# Editing a minibinder against a DUF1653 domain-containing protein

Target sequence: MPPVPGIYRHYKGALYEVLGSAQHSENEETLVVYRALYGEYGLWVRPLAMFTETVEQDGQTRPRFALEKAF

Starting binder: MSIELSDEEKMEFFAENKEFQLAIAAESLKNFNAEEEEKDEDAEKYKAYKVRMPPEHQAALIARIERFRAARKAAQ

Computed backbone of the complex, before any changes:
Amino acid sequence: MPPVPGIYRHYKGALYEVLGSAQHSENEETLVVYRALYGEYGLWVRPLAMFTETVEQDGQTRPRFALEKAF
Amino acid sequence: MSIELSDEEKMEFFAENKEFQLAIAAESLKNFNAEEEEKDEDAEKYKAYKVRMPPEHQAALIARIERFRAARKAAQ
Repeated sequence: MPPVPGIYRHYKGALYEVLGSAQHSENEETLVVYRALYGEYGLWVRPLAMFTETVEQDGQTRPRFALEKAF
Repeated sequence: MSIELSDEEKMEFFAENKEFQLAIAAESLKNFNAEEEEKDEDAEKYKAYKVRMPPEHQAALIARIERFRAARKAAQ
């Protein structure tokens, strides 16, 4: 399931905005389209699985990107 | 140039400008090439691809952020 558009918190603390998803033309992989809300406010894509995965931090399992505000 | 917003400002500005951001992102994706530079937030095995924004769209976004910051400062 693609993530809903909104603002997400990366587990290291930075904020990102998910704008939507796209399909990679060569391998049909679903890519999440998101913007870093810092620096030059860059636009990025990454595979859906790598956006929605969990990480371990300080003995806790956390989302790599946690939804903070849905749009 | 680096324009910093607080987390609260980010929540407010980007919610208010979501249609603008969708429009410029859609335009940027028309010419997207997955061979561009990757960004890895915490592990080298994860790949994120930077999508090139037309310079005028990045400038327009920055200008909106600057106006937002100035309006908040003037209200203090």

All structures and outcomes here are computed predictions, with no experimental check.

## 1. Ala48→Gly + Tyr49→Leu

In a binder loop, Ala48 rests on target Trp44 and Arg46, while Tyr49 lies against target Val45 and pairs backbones with it. The variant should bind about as well as the starting design, which remains the incumbent. Gly48 only grazes the target, but Leu49 keeps both contacts, probably because backbone hydrogen bonds need no particular side chain.

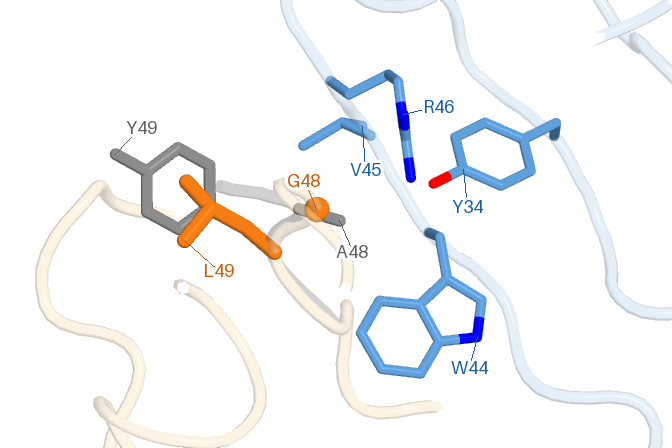
Ala48→Gly + Tyr49→Leu beside target Tyr34, Trp44, Val45 and Arg46, with old side chains gray, new ones orange and target residues blue. Here and below, any dashes link polar atoms that lie close in one sampled model; a bond that most other predictions lack is treated as absent in the text.

## 2. Lys10→Glu + Gln21→Asp + Phe32→His + Ile62→Ser

On binder helix 1, Lys10 lies across target Leu15 and Leu37 and hydrogen-bonds to the latter's backbone; Gln21 bonds to target Glu17 and Arg35. Phe32 and Ile62 cover target Val45 and Tyr41, respectively. Predicted engagement wanes sharply, and the model cannot place the binder reliably. Plausible causes include losing lysine's hydrogen-bond donor, putting an acid near target Glu17 and making two hydrophobic contacts polar.

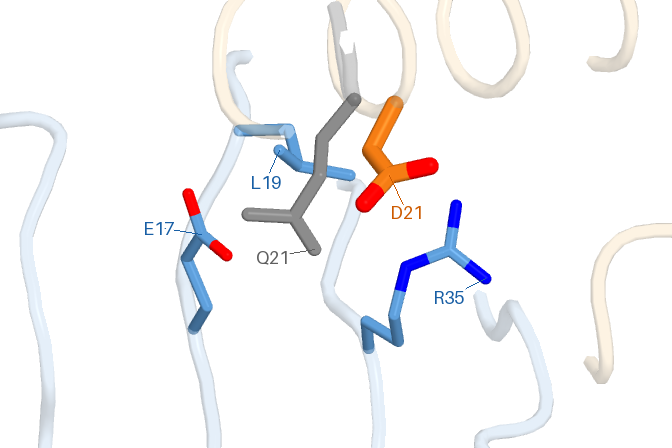
Gln21→Asp laid onto the earlier pose, with target Glu17, Leu19 and Arg35.

## 3. Met1→Gln + Phe14→Ile + Lys18→Arg + Tyr46→Glu

Binder Met1 has no stable contact. Phe14 touches target Leu37 and Tyr41, Lys18 target Phe71, and Tyr46 target Met50, Glu53 and Arg64. The predicted change in binding is an increase, and this variant becomes the incumbent.

Gln1 stays free and Arg18 keeps its partner. Ile14 sits among target Ile7, Glu17, Leu37 and Phe71, while Glu46 forms a salt bridge with target Arg64 despite nearing the like-charged Glu53. A branched side chain may suit the largely hydrophobic patch around position 14, though no edit is tested alone.

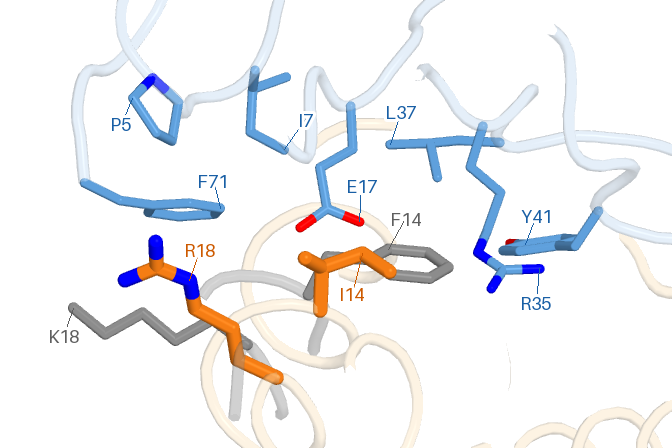
Phe14→Ile + Lys18→Arg with target Pro5, Ile7, Glu17, Arg35, Leu37, Tyr41 and Phe71.

## 4. Asp7→Glu + Phe13→Tyr

On binder helix 1, Asp7 forms a salt bridge with target Arg9 and touches Leu15, while Phe13 leans on target Tyr41. The variant should bind far less tightly than the incumbent. Glu7 keeps both contacts, but Tyr13 loses its partner, and binder Gln21 lets go of target Glu17. The longer acid or the added hydroxyl may nudge the helix out of place.

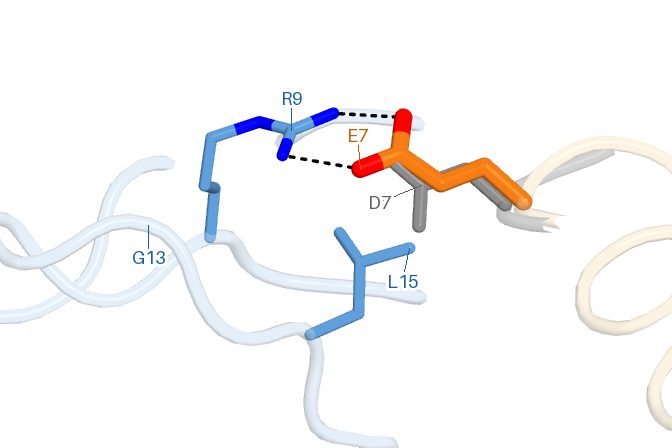
Asp7→Glu with target Arg9, Gly13 and Leu15.

## 5. Gln21→Thr + Ile65→Leu

Binder Gln21 hydrogen-bonds to target Glu17 and Arg35, and Ile65, on helix 3, meets target Tyr41. Engagement is predicted to intensify, making this variant the incumbent. Thr21 retains only the bond to Glu17, and Leu65 still meets Tyr41. The contacts do not explain the gain; perhaps compact threonine fits more easily, or leucine steadies its helix.

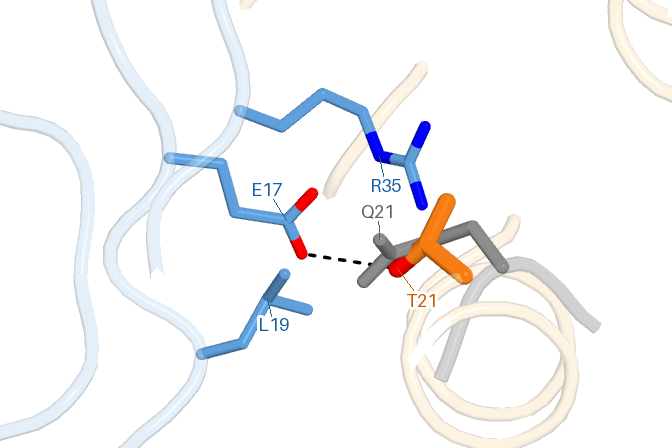
Gln21→Thr with target Glu17, Leu19 and Arg35.

## 6. Lys10→Leu + Thr21→Phe + Glu35→Asp + Leu65→Val

Binder Lys10 and Thr21 hydrogen-bond to target Leu37 and Glu17, respectively. Leu65 touches target Tyr41, and the binder's loop residue Glu35 is free. The computed change in binding is a large decrease. Leu10 and Phe21 still reach the target and Val65 keeps its partner, but both hydrogen bonds vanish. Hydrophobic contact seems a poor substitute for them.

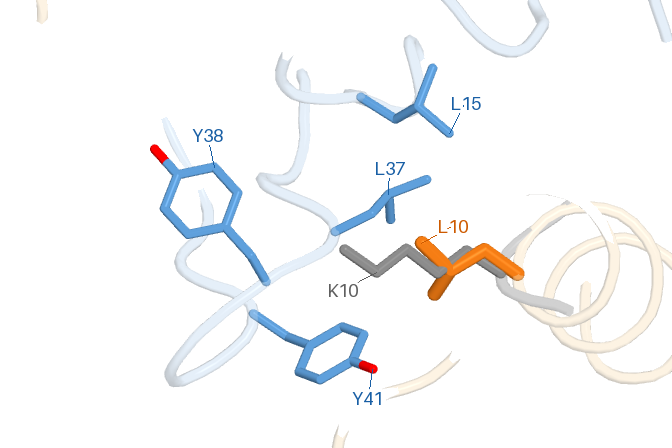
Lys10→Leu with target Leu15, Leu37, Tyr38 and Tyr41.

## 7. Ala25→Leu + Ser28→Ala + Glu35→Asp + Lys47→Asn

On binder helix 1, Ala25 sits against target Leu43, which Ser28 only brushes. Glu35 is free, and Lys47 skims target Val45, Arg46 and Pro47. The variant should bind less tightly than the incumbent. Leu25 adds target Leu19 and Val33, and Asn47 reaches target Met50, yet binder Leu29 and Val51 lose packing. The larger residue at 25 may prop its neighbors away.

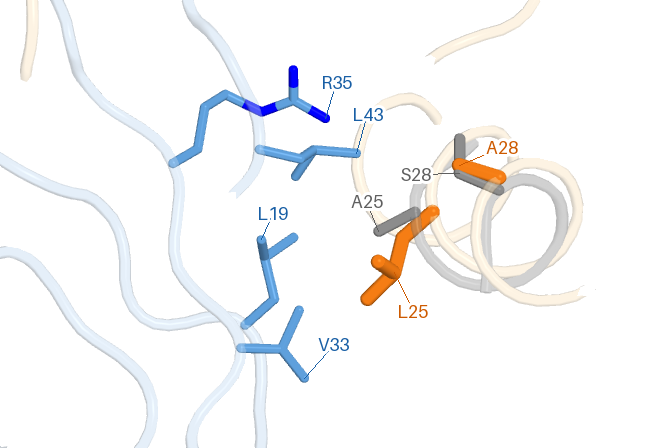
Ala25→Leu + Ser28→Ala with target Leu19, Val33, Arg35 and Leu43.

## 8. Leu29→Ala + Gln58→Ile

Binder Leu29 covers target Val33, and Gln58, on helix 3, hydrogen-bonds to the backbone of target Glu40. Modelled engagement wanes. Ala29 no longer reaches its partner, and Ile58 has no side-chain donor to offer. Either loss could account for the decline.

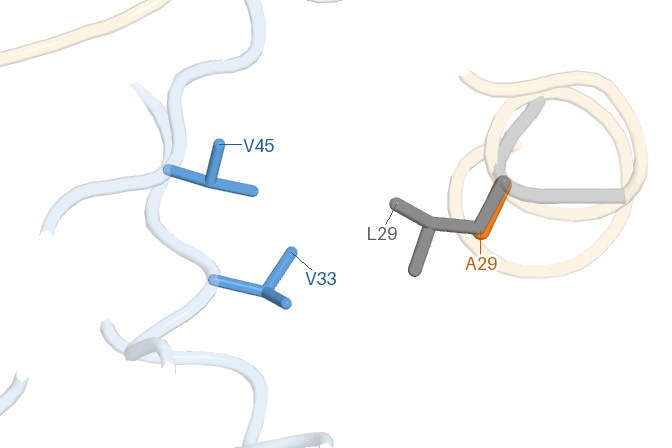
Leu29→Ala with target Val33 and Val45.

## 9. Glu44→Asp + Tyr49→Leu

Glu44, on binder helix 2, has no lasting contact, while Tyr49 pairs with target Val45. Essentially no change in binding is predicted, so the incumbent stays. Asp44 gains a hydrogen bond to target Tyr11 and salt bridges to Lys12 and Arg64; Leu49 keeps only the backbone pairing. The new charge pairs may barely repay the cost of displacing water.

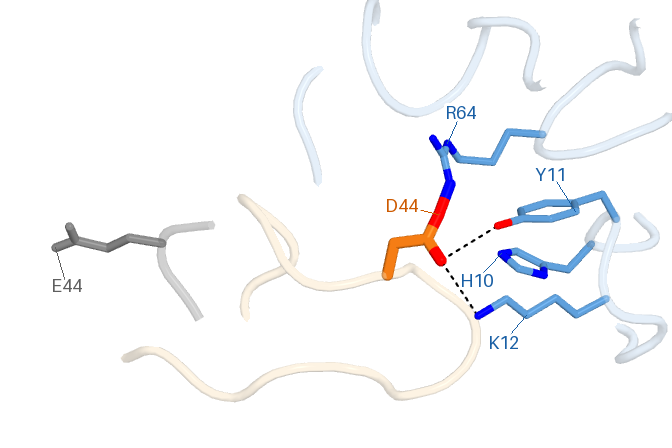
Glu44→Asp, with the old binder laid onto the new pose, near target His10, Tyr11, Lys12 and Arg64.

## 10. Lys10→Phe + Leu22→Phe + Ala25→Gly + Phe32→Arg

Binder Lys10 grips target Leu15 and Leu37, while Leu22, Ala25 and Phe32 rest on target Leu19, Leu43 and Val45, respectively. The variant should bind much less tightly than the incumbent. The pose shifts: Phe10 lacks the hydrogen bond, Phe22 and Gly25 make only glancing contact, and Arg32 disengages. Disturbing so much of one binder face probably unseats it.

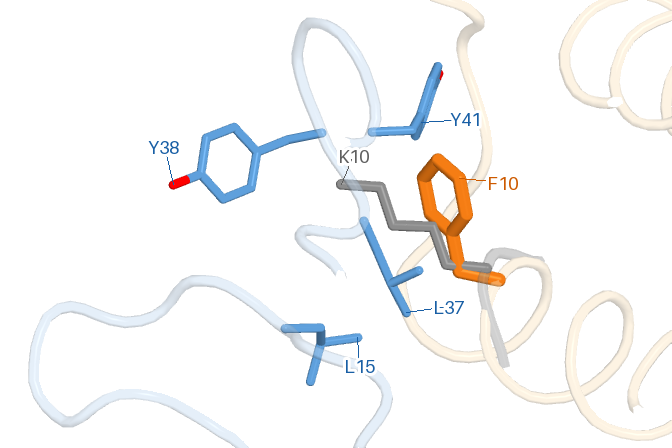
Lys10→Phe with target Leu15, Leu37, Tyr38 and Tyr41.

## 11. Met11→Ile + Lys45→Asp

Binder Met11 touches target Ile7, and Lys45, on helix 2, has no regular partner. Predicted engagement persists about unchanged, leaving the incumbent in place. Ile11 keeps that contact and adds target Lys69. Asp45 hydrogen-bonds to target His10 and forms salt bridges with Arg46 and Arg64. Again, extra charge pairs from helix 2 seem to add little.

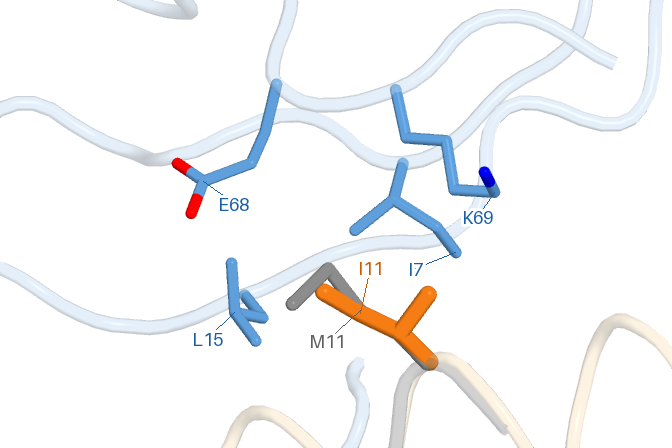
Met11→Ile with target Ile7, Leu15, Glu68 and Lys69.

## 12. Glu44→Asp + Lys50→Pro

Binder Glu44 is free, while the loop residue Lys50 lies on target Trp44 and forms a salt bridge with Glu40. The computed change in binding is negligible, and the incumbent stands. Asp44 bonds to target Tyr11 and Arg64; Pro50 keeps the tryptophan contact without the salt bridge. That bridge may be dispensable, unless Asp44 compensates.

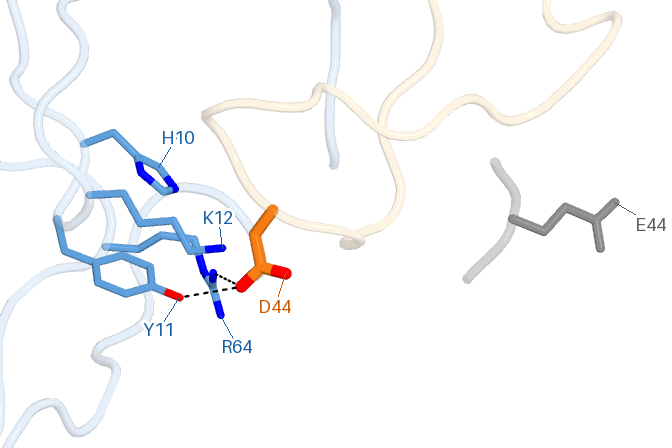
Glu44→Asp, with the old binder laid onto the new pose, beside target His10, Tyr11, Lys12 and Arg64.

## 13. Thr21→Phe + Leu61→Phe

Binder Thr21 hydrogen-bonds to target Glu17, and Leu61, on helix 3, lies against target Arg35. The variant should bind far less tightly than the incumbent. Phe61 adds target Tyr41, but Phe21 loses the bond and only skims target Leu19 and Arg35. Two rings may crowd this spot, and the recurrence from variant 6 casts suspicion on Phe21.

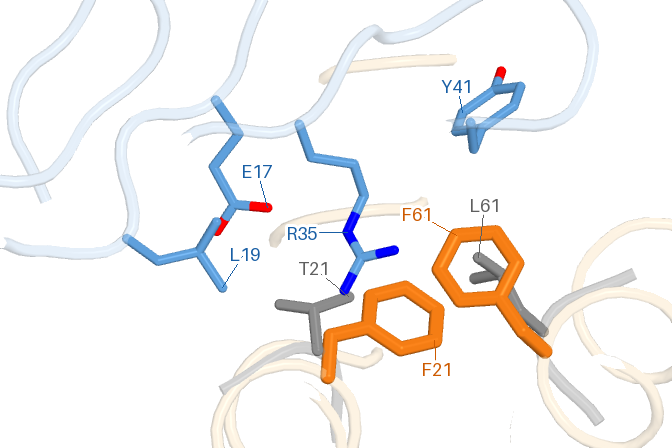
Thr21→Phe + Leu61→Phe with target Glu17, Leu19, Arg35 and Tyr41.

## 14. Leu22→Arg + Glu35→Ala + Tyr49→Leu + Lys50→Arg

Binder Leu22 touches target Leu19, Glu35 is free, Tyr49 pairs with target Val45, and Lys50 meets target Glu40 and Trp44. Engagement is expected to hold level, so the incumbent remains. Arg22 hardly reaches its partner, Leu49 preserves the backbone pairing, and Arg50 does what lysine did. Close packing at position 22 therefore looks optional.

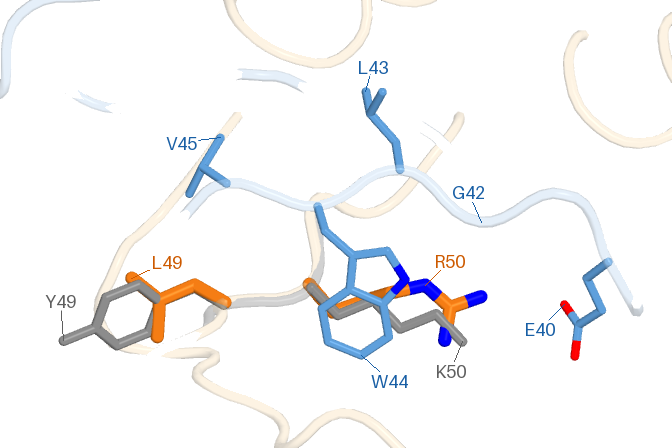
Tyr49→Leu + Lys50→Arg with target Glu40, Gly42, Leu43, Trp44 and Val45.

## 15. Ala26→Ile + Glu35→Ala

Neither binder Ala26, on helix 1, nor Glu35 makes steady contact with the target. No appreciable change in binding is predicted, and the incumbent is kept. A few contacts shift elsewhere, but both replacements stay off the interface, which probably explains the tolerance.

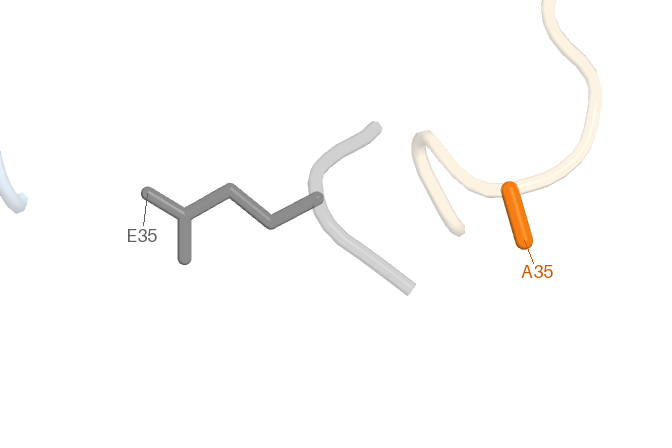
Glu35→Ala, with the old binder laid onto the new pose and no target residue close enough to draw.

## 16. Asp7→Leu + Arg18→Pro + Glu35→Asp + Leu61→Phe

Binder Asp7 pairs with target Arg9, Arg18 rests on target Phe71, and Leu61 on target Arg35; Glu35 is free. The variant should bind far more weakly than the incumbent, and no dependable pose emerges. Leucine cannot form the salt bridge, and proline tends to break helices, so damage to helix 1 is a reasonable guess.

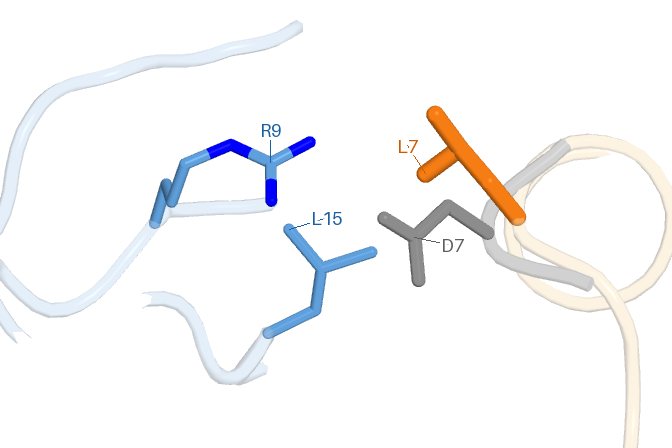
Asp7→Leu with target Arg9 and Leu15.

## 17. Leu5→Arg + Lys10→Gly + Lys47→Met + Gln58→Glu

Binder Leu5 and Lys47 only brush the target, while Lys10 and Gln58 hydrogen-bond to the backbone at target Leu37 and Glu40, respectively. Predicted engagement falls steeply, leaving the binder's placement uncertain. Both side-chain donors are gone, and Glu58 could bring negative charge near target Glu40, any of which might contribute.

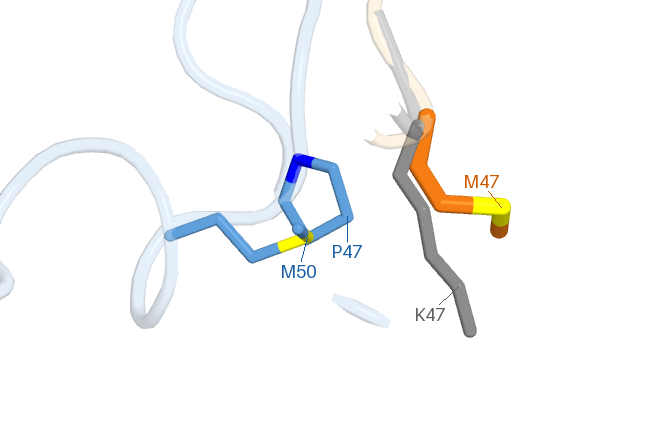
Lys47→Met with target Pro47 and Met50.

## 18. Lys10→Ile + Ala25→Gln

Binder Lys10 spans target Leu15 and Leu37, bonding to the latter's backbone, and Ala25 sits on target Leu43. The modelled change in binding is a decrease. Ile10 retains only its packing against Leu37, while Gln25 extends to target Leu19. As before, the lost hydrogen bond and added bulk at 25 are both suspects.

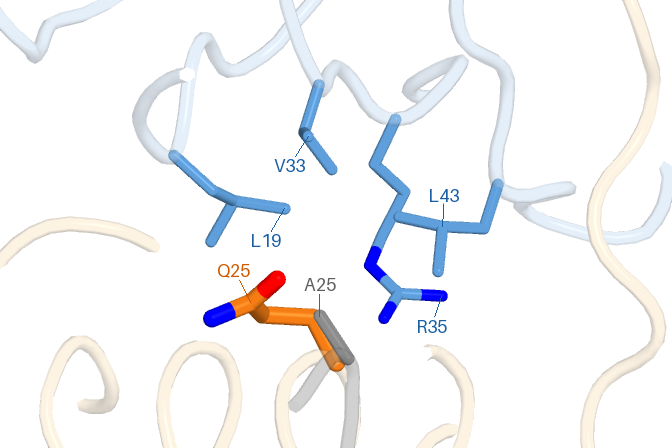
Ala25→Gln with target Leu19, Val33, Arg35 and Leu43.

## What this target wants from a binder

The best design is variant 5, carrying Met1→Gln + Phe14→Ile + Lys18→Arg + Gln21→Thr + Tyr46→Glu + Ile65→Leu. It is predicted to bind far more tightly than the start, with a confidently modelled interface.

Final binder: QSIELSDEEKMEFIAENREFTLAIAAESLKNFNAEEEEKDEDAEKEKAYKVRMPPEHQAALIARLERFRAARKAAQ

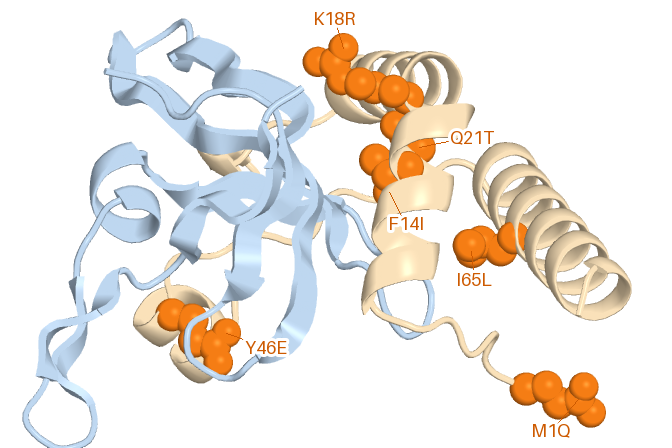
The final complex, with the target pale blue, the binder pale orange and side chains that differ from the start as orange spheres.

Because edits came in groups, these preferences are inferences. On binder helix 1, the predictions favor Asp7 opposite target Arg9, Lys10 reaching the backbone of target Leu37, and a small hydrogen-bond donor, Thr21, beside target Glu17. Every variant replacing Lys10 fares worse. They also favor branched Ile14 in the patch formed by target Ile7, Leu37 and Phe71, small Ala25 against target Leu43, and hydrophobic Leu29 and Phe32 over target Val33 and Val45.

Binder residues 49 and 51 pair backbones with target Val45 and Leu43, and the side chains at 48 to 50 tolerate change. On helix 3, the predictions favor Gln58 as a donor to the backbone of target Glu40, with leucines at 61 and 65 against target Arg35 and Tyr41.

They disfavor aromatic rings at binder positions 21 and 61, resizing Ala25, proline within helix 1, and trading hydrogen bonds for hydrophobic bulk. Extra salt bridges from binder positions 44 and 45 bring no predicted gain.